Variants of a nanobody against the DNA/RNA-binding protein Alba

The target was the DNA/RNA-binding protein Alba from Methanosarcinales.

Target sequence: MTPETSDVDTANQTNESDDNSVFVGKKSVMDYVMAIMAQFNKGTDDVVVKARGHAISRAVDAVEVTRNRYLPDIQVNDIKIGTEEMEGKRGDMVNVSWIELFLSRQ

Starting nanobody, numbered sequentially rather than by an antibody scheme: QWQLVESGGGLVQAGGSLRLSCTASGFTFSGYVNGWYRQTAGNEREWVAFIFATGITGYADSVKGRFTISRDNAKNTVYLQMNSLKPEDTAVYYCAAVESGNEPRLHWGQGTPVTVSS

Backbone model:
């Protein structure tokens, strides 16, 4: 049983896709394949796979392995890319590329 | 608290077979994607097999055709049948359950050692 989400945090609202999102970082491709599959395993029909910078290639790999090897009924409905300017640790501004891959079960 | 207990490891000659078991307590396996990983000394754990709630399975190329993952939901247990074992299959085998979330959260057992002698 999941508790009700707090409605007090509407000012800090993340996209609803964040509940069904997988953020790809430095772990292995298969770890992210397993994470994507875990999202679909709980009955979700839509998953967003997100990555920044050097993790972008790994995110694409994880999505492609998932749908080509393991869950062939998954479709990539949309892909968004962009650049985010962020403040680095020393206060300098850096540009970071990002990707979002929108997956659905047919 | 979640616990995963692996069993069935041991010493076997090349060409032989072993069946590993992993029993979950504190949670229901069928709600999670389950997998087997293995680890040799000095290396990171490598993925071996998974089983999805619907029964879909997948295998690492190095074990495909020799290993079979299965699950018995009534016993809250996942199995790895290992046939035609090779010395390079020697490792500690870990059962995993993958919790859904924004990042991979794998719950691990303590491992069961498998040694394949030539």

Every structure and outcome described here was predicted by computation, not measured.

1. N34I in CDR1, with S100A and N102P in CDR3, improved the modelled interface, and this variant became the template. A100 touched target Q39 as well as A38. P102 gave up asparagine's hydrogen bond to target S21 but kept the backbone pairing with F23 and reached D18. Binder G101 lost its hydrogen bond to target Q39, and position 34 made no lasting contact before or after. Proline may have stiffened the loop, though the three replacements were not separated.

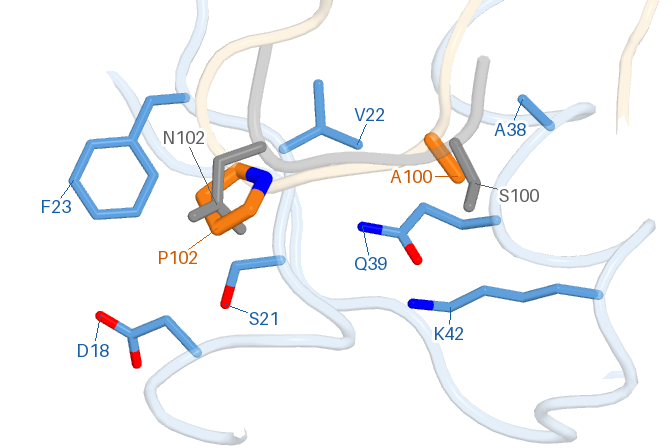
N102P and S100A beside target F23, A38 and Q39, with old side chains gray, new ones orange and target residues blue. In every panel, a dashed line is a polar contact in that particular model; a bond that most other predictions lack is treated as absent in the text.

2. A100Y in CDR3 ranked far lower than the template. Tyrosine still met target A38 but exchanged Q39 for K42, while binder V33 and F50 lost contact with target M34 and M30, respectively. The ring was probably too large to sit against this helix without disturbing the rest of the interface.

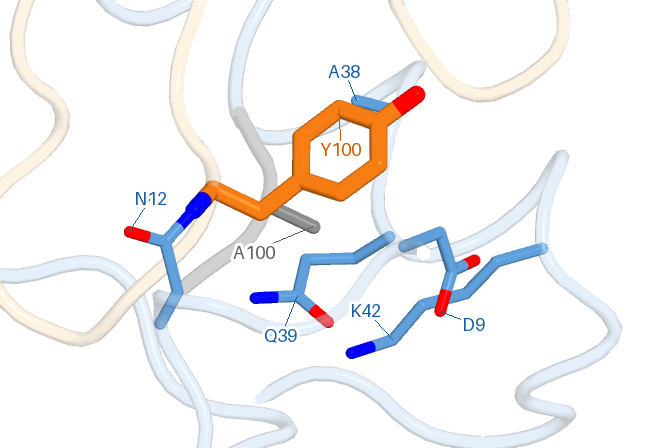
A100Y near target A38, Q39 and K42.

3. With P102G in CDR3, the design came out behind in the prediction. Glycine preserved the backbone hydrogen bond to target F23 but lost proline's packing against D18 and F23. Its flexibility may also have loosened the loop.

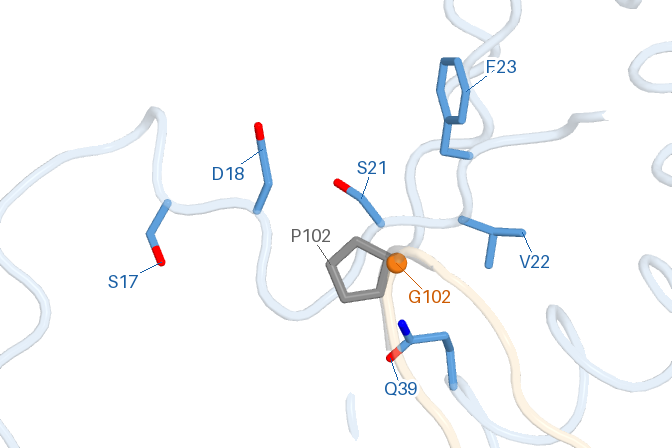
P102G with target D18, S21 and F23.

4. F50W in CDR2 left the ranking about the same and was not kept. Tryptophan held on to target M30 and M34 but no longer reached M37 or Y70, and the hydrogen bond from binder Y37 to target D31 disappeared. New contacts, including binder P104 against target M34, may have compensated.

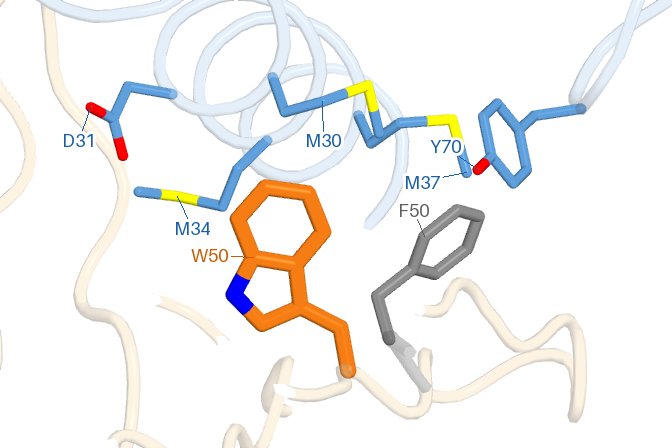
F50W among target M30, M34, M37 and Y70.

5. The CDR1 replacement F29I outperformed the template in silico and was carried forward. Neither residue had a persistent contact with the target, so the contacts do not explain the gain. An indirect effect on the loop's shape is possible.

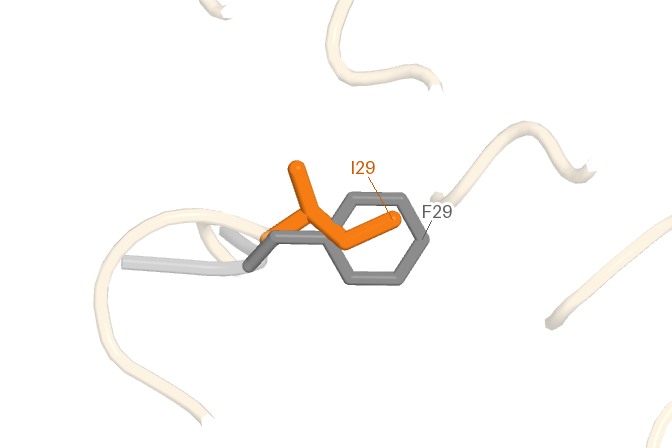
F29I, with the old binder laid onto the new pose and no target residue near enough to draw.

6. I56L in CDR2 was predicted to destabilize the complex. Isoleucine had rested against target Y70, whereas leucine only grazed L71, and binder W47 lost its contact with target M34. The two side chains are the same size, which suggests that the position of the branch mattered.

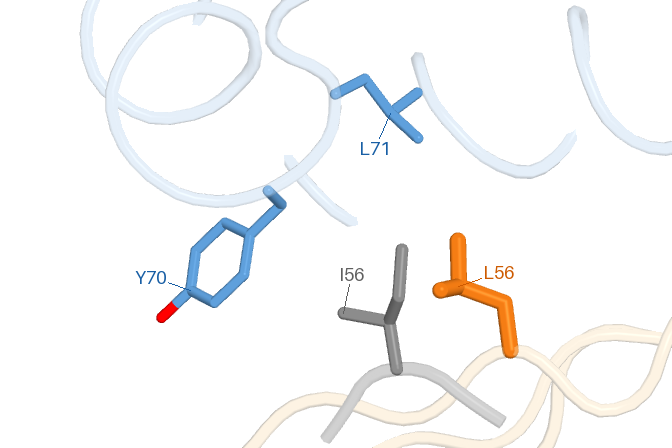
I56L next to target Y70 and L71.

7. P102L in CDR3 underperformed in silico. Leucine retained the contact with target S21 and the backbone bond to F23, and added packing against D18 and F23, although binder W47 parted from target M34. Together with step 3, this suggests that proline's rigidity counted for more than extra contact.

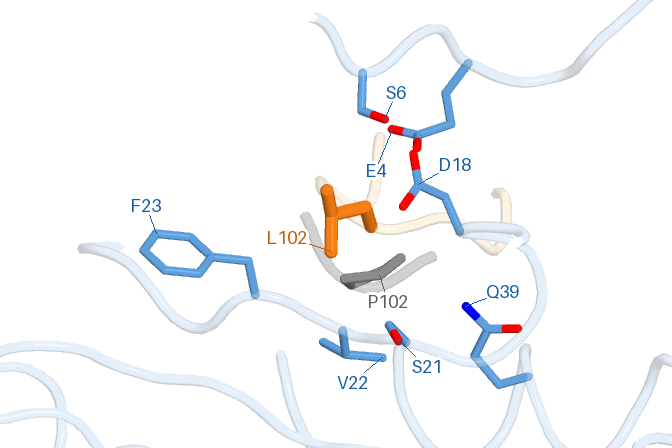
P102L alongside target D18, S21 and F23.

8. With F50Y in CDR2, the modelled interface deteriorated sharply. Tyrosine stayed against target M30, M34 and Y70 but lost M37, and binder W47, F52 and P102 also shed contacts. Since the larger tryptophan was tolerated, the likelier problem was the cost of burying a hydroxyl among methionines.

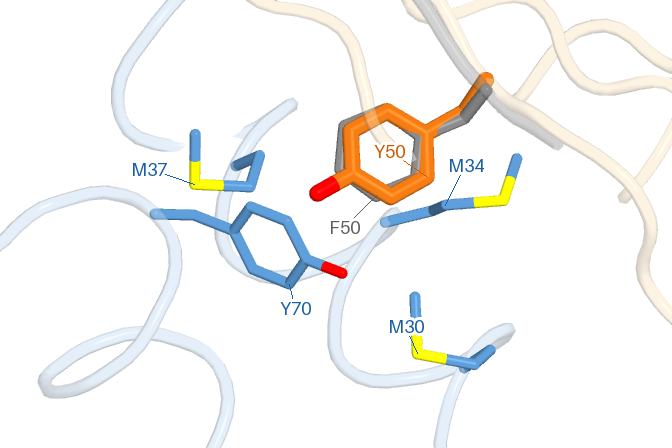
F50Y amid target M30, M34, M37 and Y70.

9. F52E in CDR2 ranked higher and entered the template. Phenylalanine had touched target M37, N41 and L71, of which glutamate kept only M37. Target N41 lost its hydrogen bond to the backbone of binder G31 and lay against binder A53 instead. Removing the ring may have let the loop settle better, and no salt bridge appeared that would credit the charge.

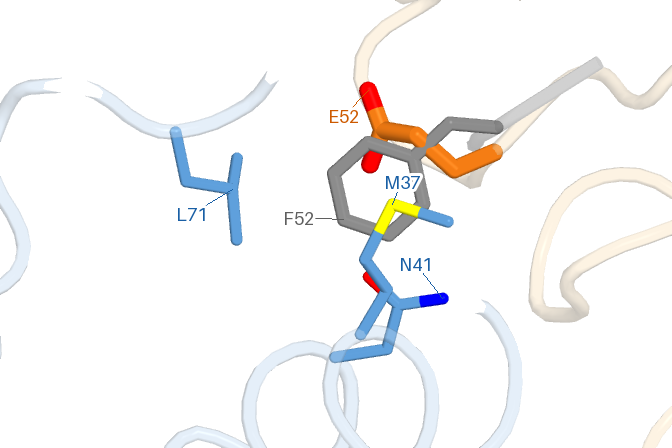
F52E facing target M37, N41 and L71.

10. V33I in CDR1, combined with G101Y and E103V in CDR3, came out far behind in the prediction. I33 met target M34, M37 and A38 just as valine had, and Y101, like glycine, only brushed the target. V103 removed a like-charge approach to target D9 and touched F23, but binder V98 and A100 lost target A38 and K42, respectively. Added bulk may have unseated CDR3, though no single replacement can be blamed.

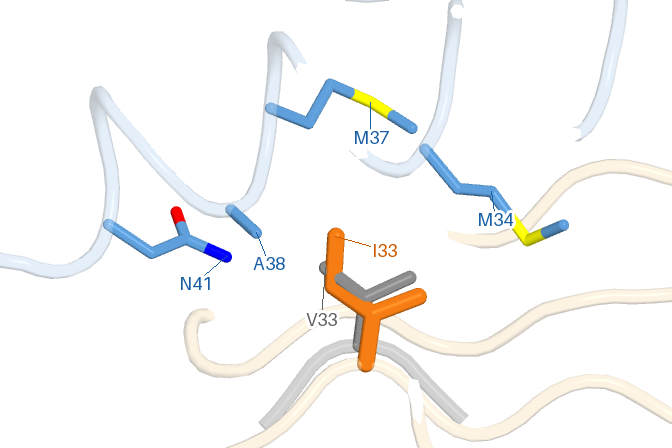
V33I against target M34, M37 and A38.

11. Y32Q in CDR1, with G101E and H107I in CDR3, ranked lower. Binder position 32 still only skimmed target N41, and 107 still had no stable contact. E101 formed a salt bridge with target K42 but also sat near the negatively charged D19. The pose shifted and binder P102 lost its backbone bond to target F23, which may have outweighed the salt bridge.

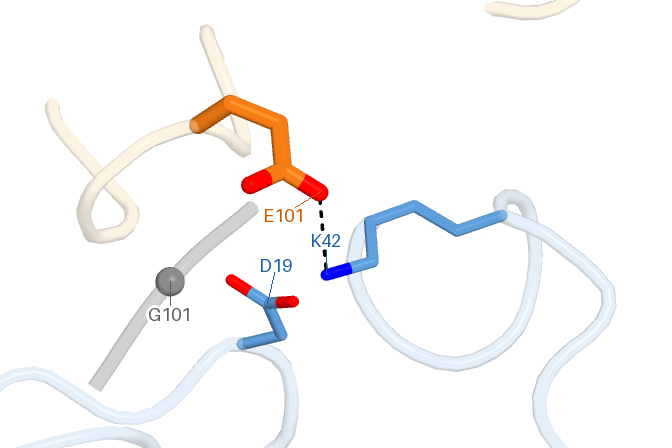
G101E near target D19 and K42, with the old binder laid onto the new pose.

12. A53S in CDR2, together with G101T and R105V in CDR3, came out about level, leaving the template unchanged. S53 hydrogen-bonded to target N41, which alanine had simply touched. T101 remained at the fringe of the interface, and V105 lost arginine's faint contact with target V8. The new hydrogen bond brought no net gain in this combination.

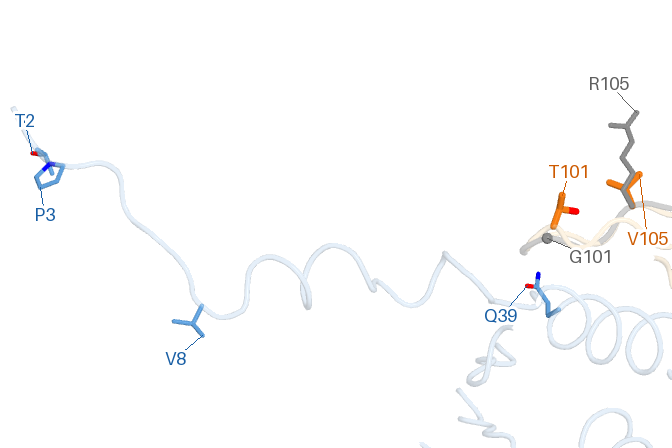
G101T and R105V with target V8 and Q39.

13. I56W in CDR2, plus A100V and H107S in CDR3, was predicted to destabilize the complex severely. W56 kept target Y70 and added P72, V100 touched target A38, Q39 and K42 as alanine had, and position 107 stayed uninvolved. Contacts were gained elsewhere too, so they do not explain the drop. Crowding at 100 would fit step 2, but the other replacements could also be responsible.

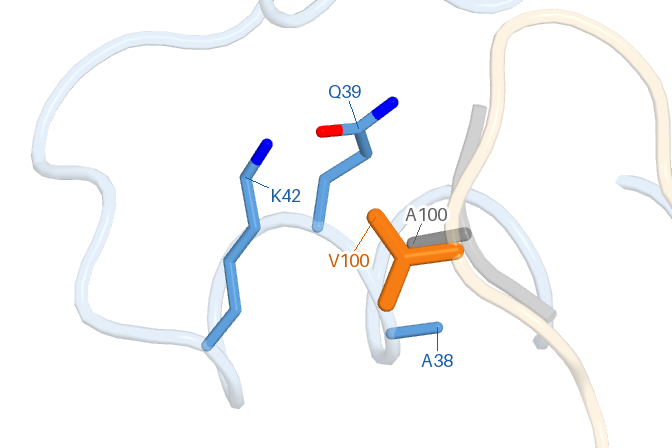
A100V beside target A38, Q39 and K42.

14. The modelled interface deteriorated with E52W in CDR2. Tryptophan hydrogen-bonded to the backbone of target M37 and regained N41 and L71, while binder A53 lost its contact with target N41. This resembled the earlier phenylalanine arrangement, supporting the inference that a large ring was unfavorable here.

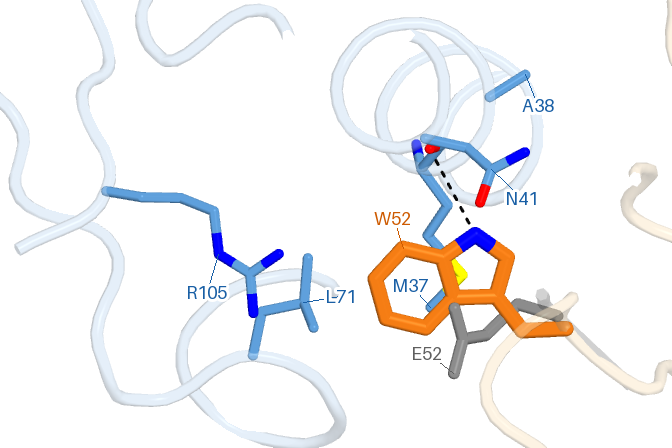
E52W near target M37, N41 and L71.

15. E52S and A53S in CDR2, with G101T in CDR3, performed about as well as the template in silico and were not adopted. S52 scarcely reached target M37, S53 again bonded to target N41, and T101 stayed peripheral. Step 12 shared the latter two replacements and also came out level, so the charge at 52 was probably dispensable.

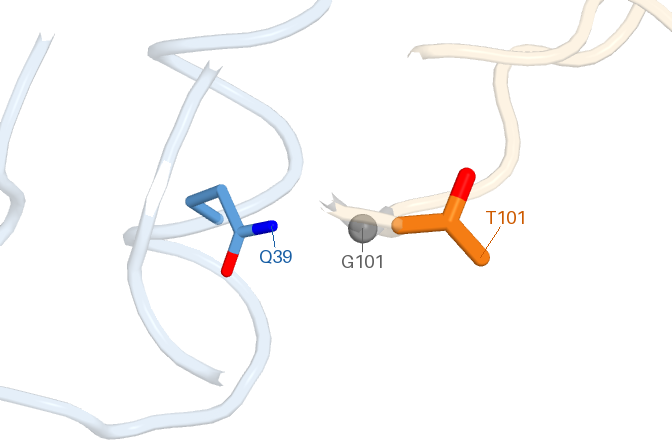
G101T next to target Q39.

16. Y59L in CDR2 made little difference to the ranking, and the template stood. Tyrosine had only a glancing contact with target Y70 and leucine had none that lasted, consistent with a minor role for this position.

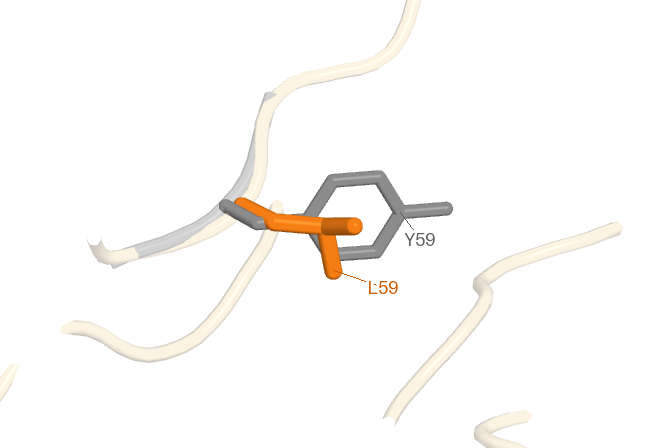
Y59L, with no target residue close enough to draw.

The best design overall was the template from step 9, carrying F29I, N34I, F52E, S100A and N102P. It ranked far higher than the starting nanobody, and its interface was predicted with confidence.

Final sequence: QWQLVESGGGLVQAGGSLRLSCTASGFTISGYVIGWYRQTAGNEREWVAFIEATGITGYADSVKGRFTISRDNAKNTVYLQMNSLKPEDTAVYYCAAVEAGPEPRLHWGQGTPVTVSS

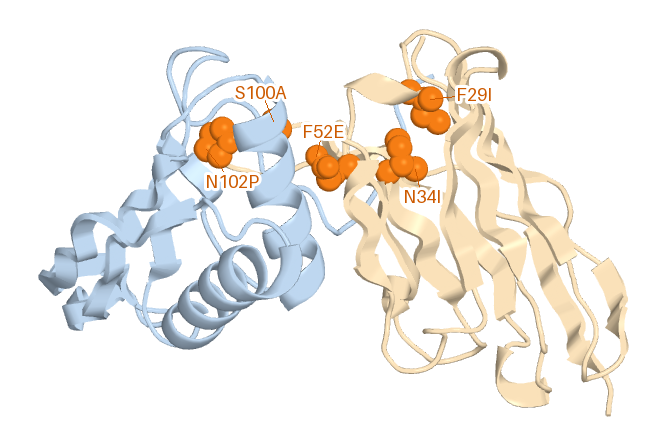
The whole final complex, with the target pale blue, the binder pale orange and side chains that differ from the start as orange spheres.

The predictions favor a binder that covers the target's helical patch of M30, M34, M37 and A38 with hydrophobic side chains, here V33, W47, F50 and V98, while framework Y37 hydrogen-bonds to target D31. Binder position 50 suits phenylalanine and tolerates tryptophan, and 56 prefers isoleucine against target Y70. In CDR3, they favor a small residue at 100 facing target A38, Q39 and K42, proline at 102 pairing with the backbone of target F23, and P104 against target V22, Y32 and A35. Position 52 suits glutamate and probably serine, while 29, away from the interface, prefers isoleucine to phenylalanine. They argue against tyrosine at 50 or 100, large rings at 52, leucine at 56, and glycine or leucine at 102, even where such a replacement adds contacts.